The target was a CarD-like/TRCF RNAP-interacting domain-containing protein from Clostridia.

Target sequence: MLMFQAGQKIVYPLHGAGYIEDIEGTENGEYYIIRIPSGNVRIRIPKAGAEKSGIRFPEEKVAVEETIVRVGKSKPVLTDNWNLRQKENLGRLKTGKLEQAAEVIKLLYEQEKKKKLSSVECRLLGMARQIVLSEIISVYEINNEKAEELLANWLES

Starting antibody Fv, numbered sequentially along each chain: VH: QVQLVQSGAEVKKPGASVKVSCKGSGYKLTSEFIHWVRQAPGQRLEWIGEIYLLYGIPRYNQKFKGRVTLTVDISASTAYMELSSLRSEDTAVYYCARWDFDENVLDIWGQGTLVTVSS VL: DVVMTQSPLSLPVTPGEPASISCRSSQSVDHDNERSLLNWYLQKPGQSPQLLIYGVSNRASGVPDRFSGSGSGTDFTLKISRVEAEDVGVYYCMQETYPPPTFGQGTKVEIK

Structure prediction before any mutation:
């Protein structure tokens, strides 16, 4: 059973990095109060349901770099059907996993080398970048400009 | 019933700024894009930009970059469009619209906000 | 930017008759030879735009089957098989294949 403490950094699927702001006790059990700093979002969920929501700990610094570098070296096989490919990319983002979001970035960067991205693809790329950058910022405690430099360098290596 | 409700009409002088609000009703504004589109009298619809609600990260039509700012207040379920250095040609109805991930389309539109710029 | 050109700009029709609206883009709006993100909207008098057709030929929820879309590349068509009084308004095509999204100038459909 996954257990979080107040103040602990977490990653929430599609929302990205945040933290446990408080734990509320009620007659019906305890609730996590989650803060997502970007947009100042507060989410209240039952402690008993937290694992099903896909909440996780952030990766360790070494694991973040290793994961993104590994994705940067990968040579993924692209699904031919454009609509299915975009649904697969959205599905990757919904997993809440760092490697999956980084793969979306890699795939769309490779497609951009061949052909100008569509509006839908630009949106997916933006989402994927925000998810990955938020975790880098949270884990390394750096600003957005430095996080973007790290991401670019790791994906190119 | 899902709706986007916009702020009321505005009259401004050239050089001023205007801020239009777009509030979600009947659903939670999370993990979605809000787009802004305008329609000047006798002109076609024109895309201004979009904002991803969760992180408040905008993308702009280059035509408007430097004059438009898109923001969001998630706790109020409200998106904002601010246009600065107004000119008479900015007179238009300004719409917000929700981008639907399932269909890849703008499916829900606000009622529109008339902004009039006159000296 | 991709320029969208509609014709005709004004289309008076008799109720019960067919109508056809053309939309032409300044460059191909196909992507990877799969699907154009070409949409059609109807703006009824005094209302905001409402979605009719997305992805060239897919009807939005609640849209009657008298509306159909077709086309590829640079040439697209919206057809209304039998125009009804409720169909009056301005019809816009929109491409979203390449940023920025762009709209046609509109076609005003009105009953004679």

All structures and effects described here were predicted by computer, and none was measured.

Compared with the starting design, heavy-chain N104F was computed to favor binding. In CDR-H3, the asparagine had rested against target V120 alone, whereas the phenylalanine also reached target W82, N83 and K87. An aromatic ring probably covered this helical surface better than a small amide could. The mutant became the reference, the design on which the next replacement was made and judged.

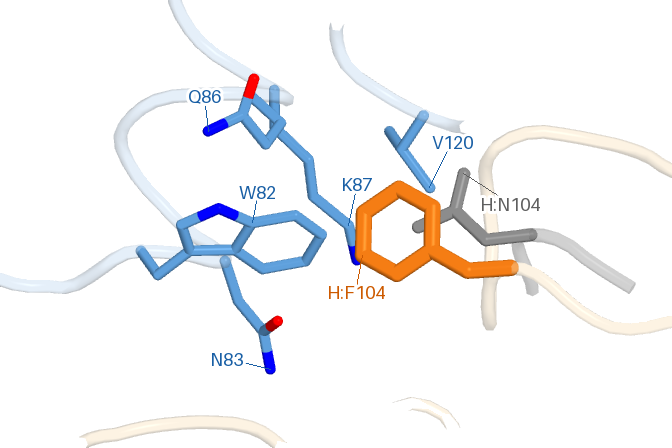
Heavy-chain N104F, with the old side chain gray, the new one orange, and target W82, N83, Q86, K87 and V120 blue. Only one of the repeated predictions is pictured each time, with dashes for its possible hydrogen bonds; the text counts only contacts that most of the models share.

In silico, light-chain E96Q lowered affinity sharply. This CDR-L3 residue kept its backbone hydrogen bond to target S119 but lost its salt bridge to target R123. Since glutamine is nearly the size of glutamate, the missing charge was the likely cause.

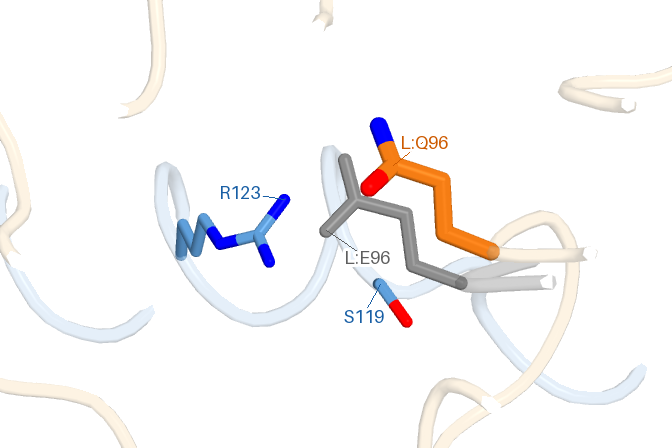
Light-chain E96Q beside target S119 and R123.

The predicted outcome of heavy-chain F33L was a much less stable complex. The CDR-H1 phenylalanine had lain against target R123 and M127, and leucine retained only R123. The broad, flat ring seemed necessary to span both long side chains.

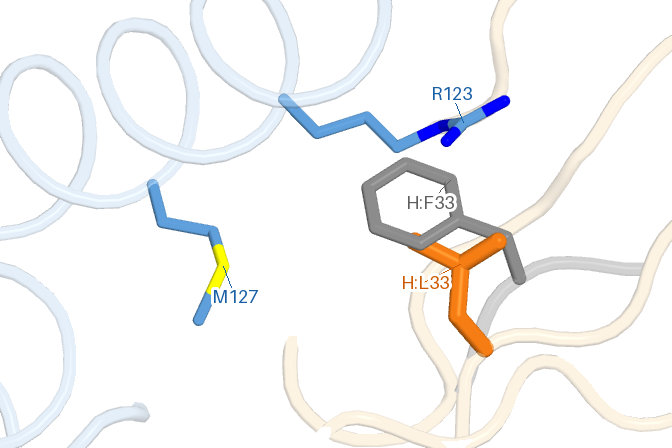
Heavy-chain F33L with target R123 and M127.

Light-chain E96D pushed predicted binding upward. Aspartate preserved the salt bridge to target R123 and the backbone hydrogen bond to target S119, and added a side-chain hydrogen bond to that serine. The shorter side chain apparently placed the carboxylate where it could serve both partners. This mutant became the reference.

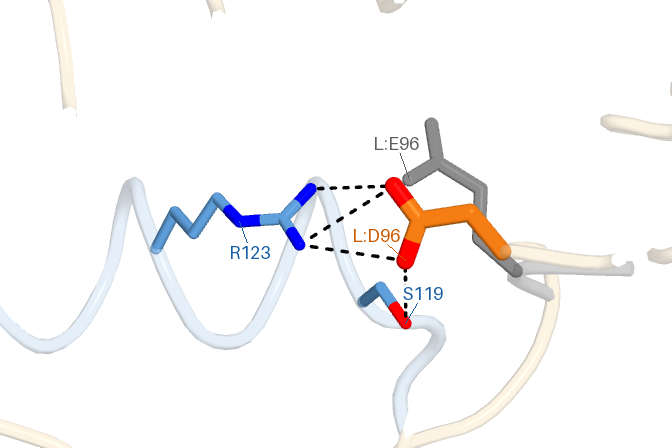
Light-chain E96D near target S119 and R123.

With light-chain P99L, the modelled binder gripped the target better. Proline in CDR-L3 had touched target S119, and leucine extended the contact to target C122, plausibly burying more nonpolar surface along the helix. Although light-chain E34 lost a hydrogen bond to the backbone of target W82, the replacement was carried forward.

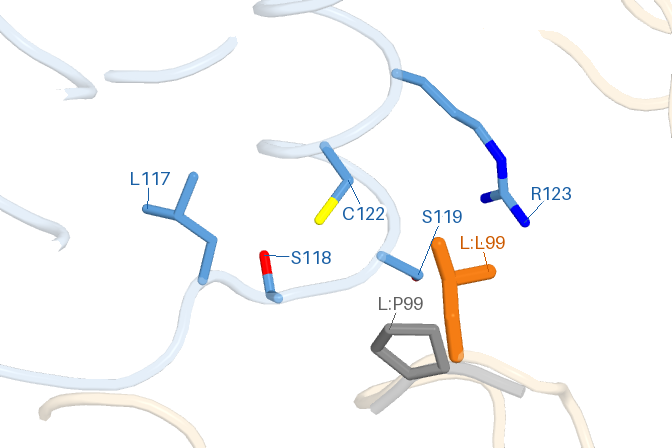
Light-chain P99L alongside target L117, S118, S119, C122 and R123.

Following light-chain D96L, predicted binding was greatly reduced. The backbone hydrogen bond to target S119 survived, but the side-chain hydrogen bond and the salt bridge to target R123 disappeared. A bulky hydrocarbon was probably a poor neighbor for these polar groups.

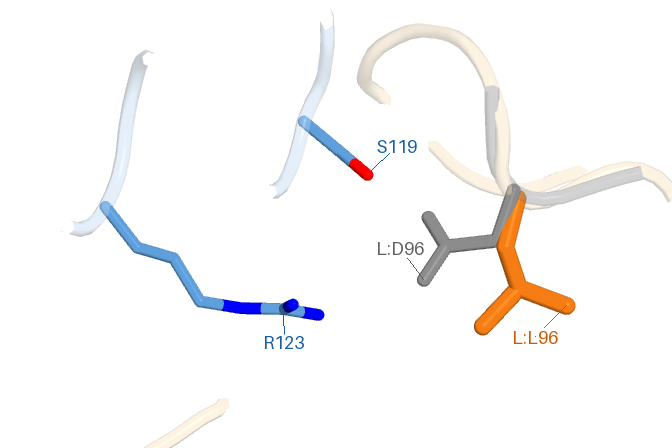
Light-chain D96L with target S119 and R123.

Against the reference, heavy-chain W99Q was computed to be strongly negative for binding. The CDR-H3 tryptophan had covered target V120 and R123, while glutamine only grazed R123. Nearby, heavy-chain F101 lost target V120 and L124, and heavy-chain F104 lost target W82, suggesting that the indole also helped position the loop's other rings.

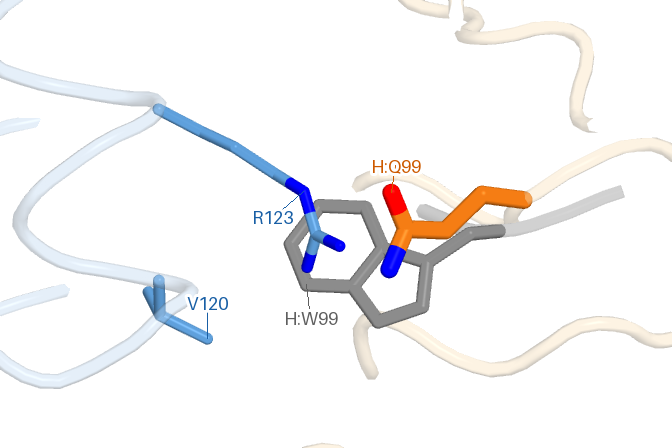
Heavy-chain W99Q beside target V120 and R123.

In silico, light-chain D32L left affinity about the same. The CDR-L1 aspartate had contacted target W82 and formed a salt bridge with target R85, but it also sat near the negative charge of target E121. Leucine leaned on target K115 instead. Relief of repulsion may have offset the lost attraction.

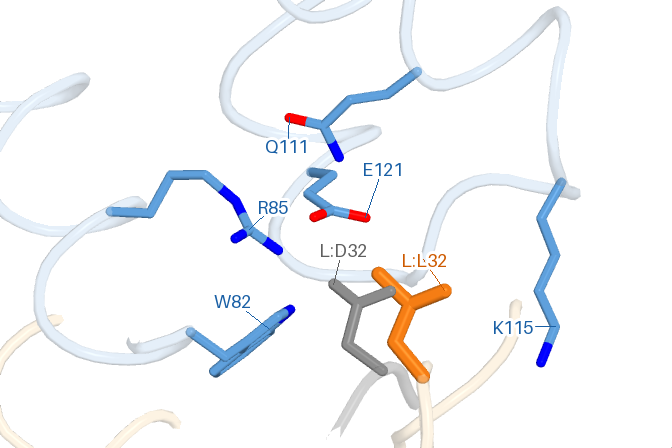
Light-chain D32L among target W82, R85, Q111, K115 and E121.

Heavy-chain L54A was predicted to stabilize the complex. Despite its smaller size, alanine kept this CDR-H2 position in contact with target L14 and H15, and its backbone gained a hydrogen bond to H15. Heavy-chain Y55 also formed a backbone-to-backbone hydrogen bond with target G39, and heavy-chain I57 met target S38. Removing bulk seemed to let the loop settle closer, and the mutant became the reference.

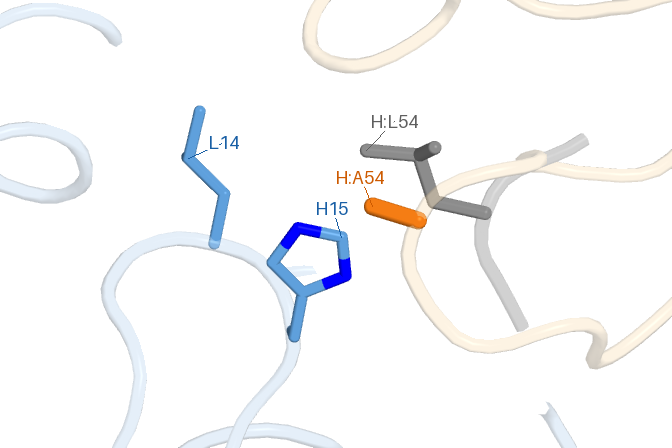
Heavy-chain L54A next to target L14 and H15.

Light-chain N33V moved predicted binding essentially nowhere. The CDR-L1 asparagine had merely brushed target N81 and W82, and valine made no lasting contact, so there was apparently little to lose. The reference kept asparagine.

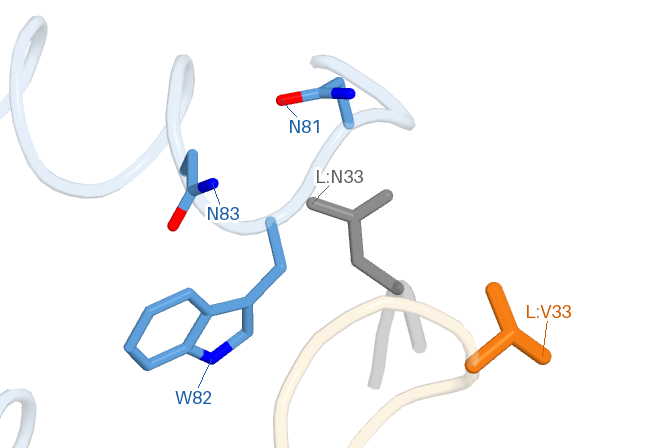
Light-chain N33V with target N81, W82 and N83.

With heavy-chain G56F, the modelled binder held the target less well. Phenylalanine pressed against target G39 and V41, which glycine had scarcely reached. However, heavy-chain A54 lost its packing against target L14 and H15, and heavy-chain Y55 lost its backbone bond to target G39. The new ring probably gained its contacts by unseating its CDR-H2 neighbors.

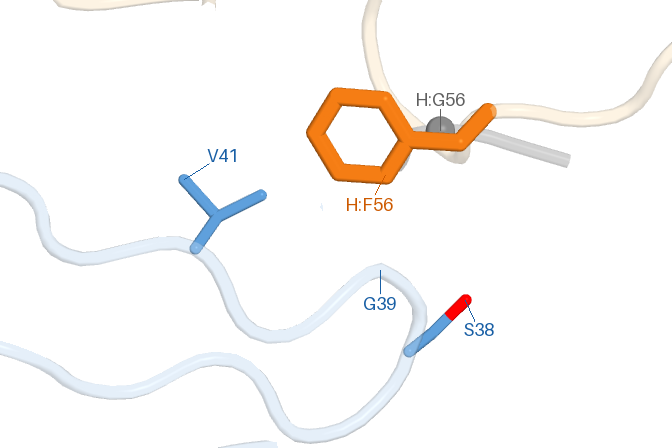
Heavy-chain G56F beside target S38, G39 and V41.

Following heavy-chain Y55W, computed binding was reduced. Tyrosine had contacted target H15, M127 and Q130, with hydrogen bonds to the backbones of target G39 and M127. Tryptophan bonded instead to the backbones of target L14 and H15 and reached target I131 and S134. Meanwhile, heavy-chain A54 lost target L14, and heavy-chain I57 lost target S38. The larger ring appeared to compromise the fit of the loop.

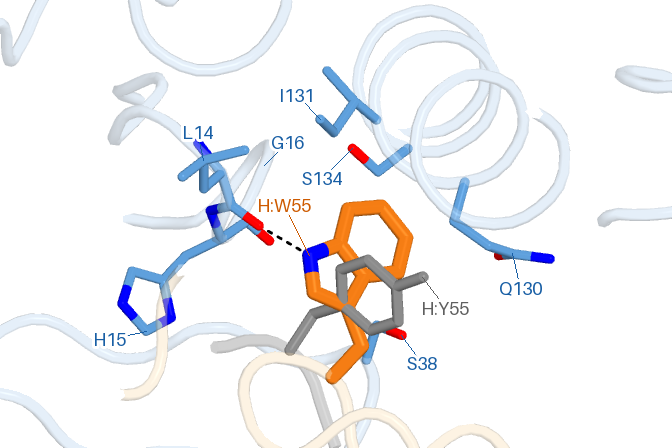
Heavy-chain Y55W among target L14, H15, G16, S38, Q130, I131 and S134.

Relative to the reference, light-chain D32A was computed to be neutral for binding. Alanine gave up the contact with target W82 and the salt bridges to target R85 and K115, only skimming the lysine. As with leucine, removing the charge near target E121 may have compensated. The replacement was not retained.

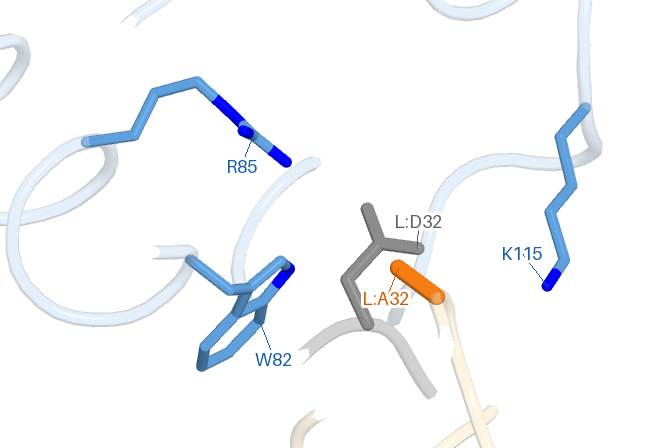
Light-chain D32A near target W82, R85 and K115.

In silico, light-chain D32S made no appreciable difference to affinity. Serine lay only lightly against target W82 and K115, with neither the salt bridges nor the repulsion. Aspartate stayed, although the leucine, alanine and serine mutants together implied that its net contribution was small.

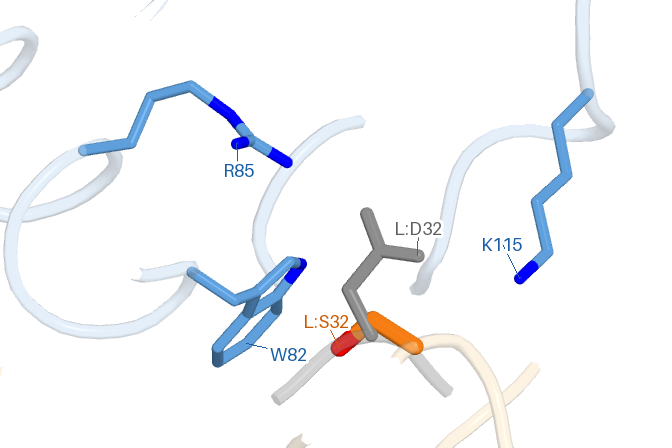
Light-chain D32S with target W82, R85 and K115.

The predicted outcome of light-chain D96S was a complex of about unchanged stability. Serine kept only the backbone hydrogen bond to target S119, losing the side-chain bond and the salt bridge to target R123. Glutamine and leucine had kept that same contact and fared far worse against earlier references, so contacts alone did not explain the difference. Perhaps a small polar residue fitted where larger uncharged ones could not. Aspartate remained in the reference.

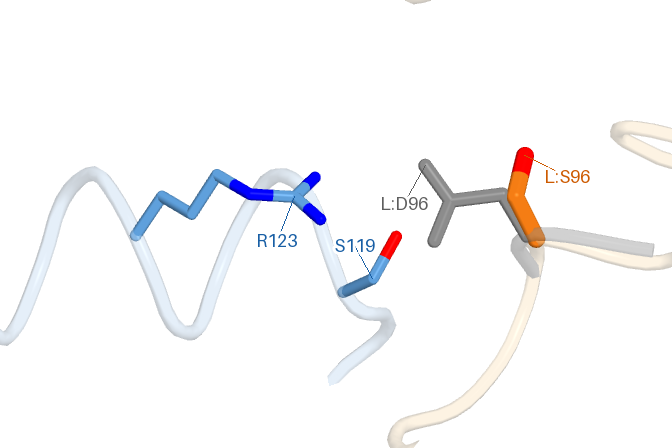
Light-chain D96S beside target S119 and R123.

Light-chain R35Y pushed predicted binding neither up nor down. Tyrosine maintained the CDR-L1 arginine's contact with target W82 and added target N83, while heavy-chain A54 and Y55 lost contact with target L14 and H15, respectively. Gains and losses may have cancelled, and the reference stood.

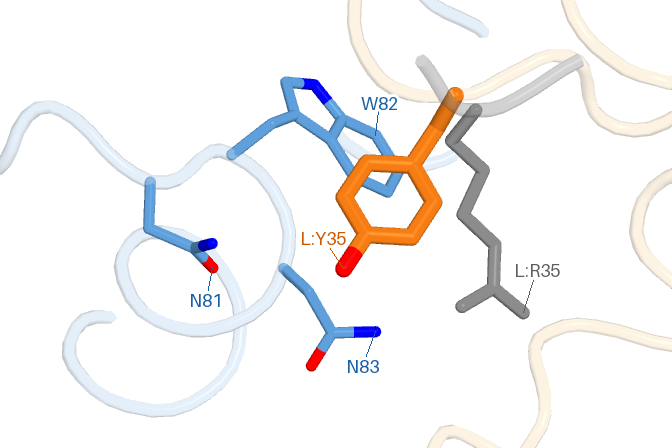
Light-chain R35Y near target N81, W82 and N83.

With heavy-chain F101G, the binder was predicted to grip the target more weakly. The CDR-H3 phenylalanine had lain across a hydrophobic patch formed by target L90, V120, L124 and M127. Glycine made only glancing contact with target L90, presumably leaving the patch poorly covered and the loop more flexible.

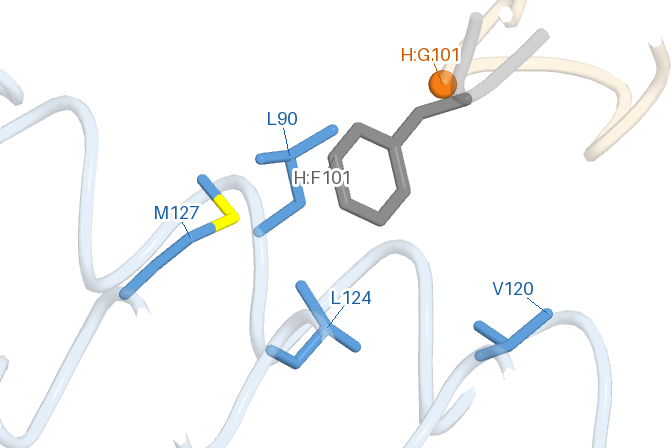
Heavy-chain F101G with target L90, V120, L124 and M127.

The best design overall combined heavy-chain L54A and N104F with light-chain E96D and P99L, and it was predicted to bind far better than the starting antibody.

Final sequence: VH: QVQLVQSGAEVKKPGASVKVSCKGSGYKLTSEFIHWVRQAPGQRLEWIGEIYLAYGIPRYNQKFKGRVTLTVDISASTAYMELSSLRSEDTAVYYCARWDFDEFVLDIWGQGTLVTVSS VL: DVVMTQSPLSLPVTPGEPASISCRSSQSVDHDNERSLLNWYLQKPGQSPQLLIYGVSNRASGVPDRFSGSGSGTDFTLKISRVEAEDVGVYYCMQDTYLPPTFGQGTKVEIK

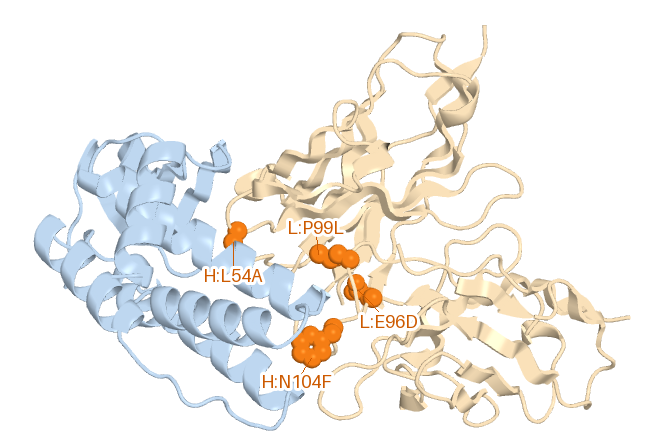
The whole final complex, with the target pale blue, the binder pale orange, and the side chains that differ from the start as orange spheres.

The predictions favored aromatic side chains over the target's helical face: heavy-chain F33 on target R123 and M127, heavy-chain W99 on target V120 and R123, heavy-chain F101 on the hydrophobic patch, and heavy-chain F104 against target W82 and V120. Beside target S119 and R123, they favored a short polar residue at light-chain position 96, where aspartate surpassed glutamate and serine did about as well as aspartate. Leucine at light-chain position 99 usefully reached target C122. Near target H15 and G39, they preferred a compact CDR-H2, with heavy-chain A54, Y55 and G56.

The replacements tried at light-chain positions 32, 33 and 35 had little predicted effect. The changes to avoid, according to the predictions, were removing the rings at heavy-chain positions 33, 99 or 101, placing glutamine or leucine at light-chain position 96, and adding bulk at heavy-chain positions 54 to 56, even where the larger side chain made new contacts of its own.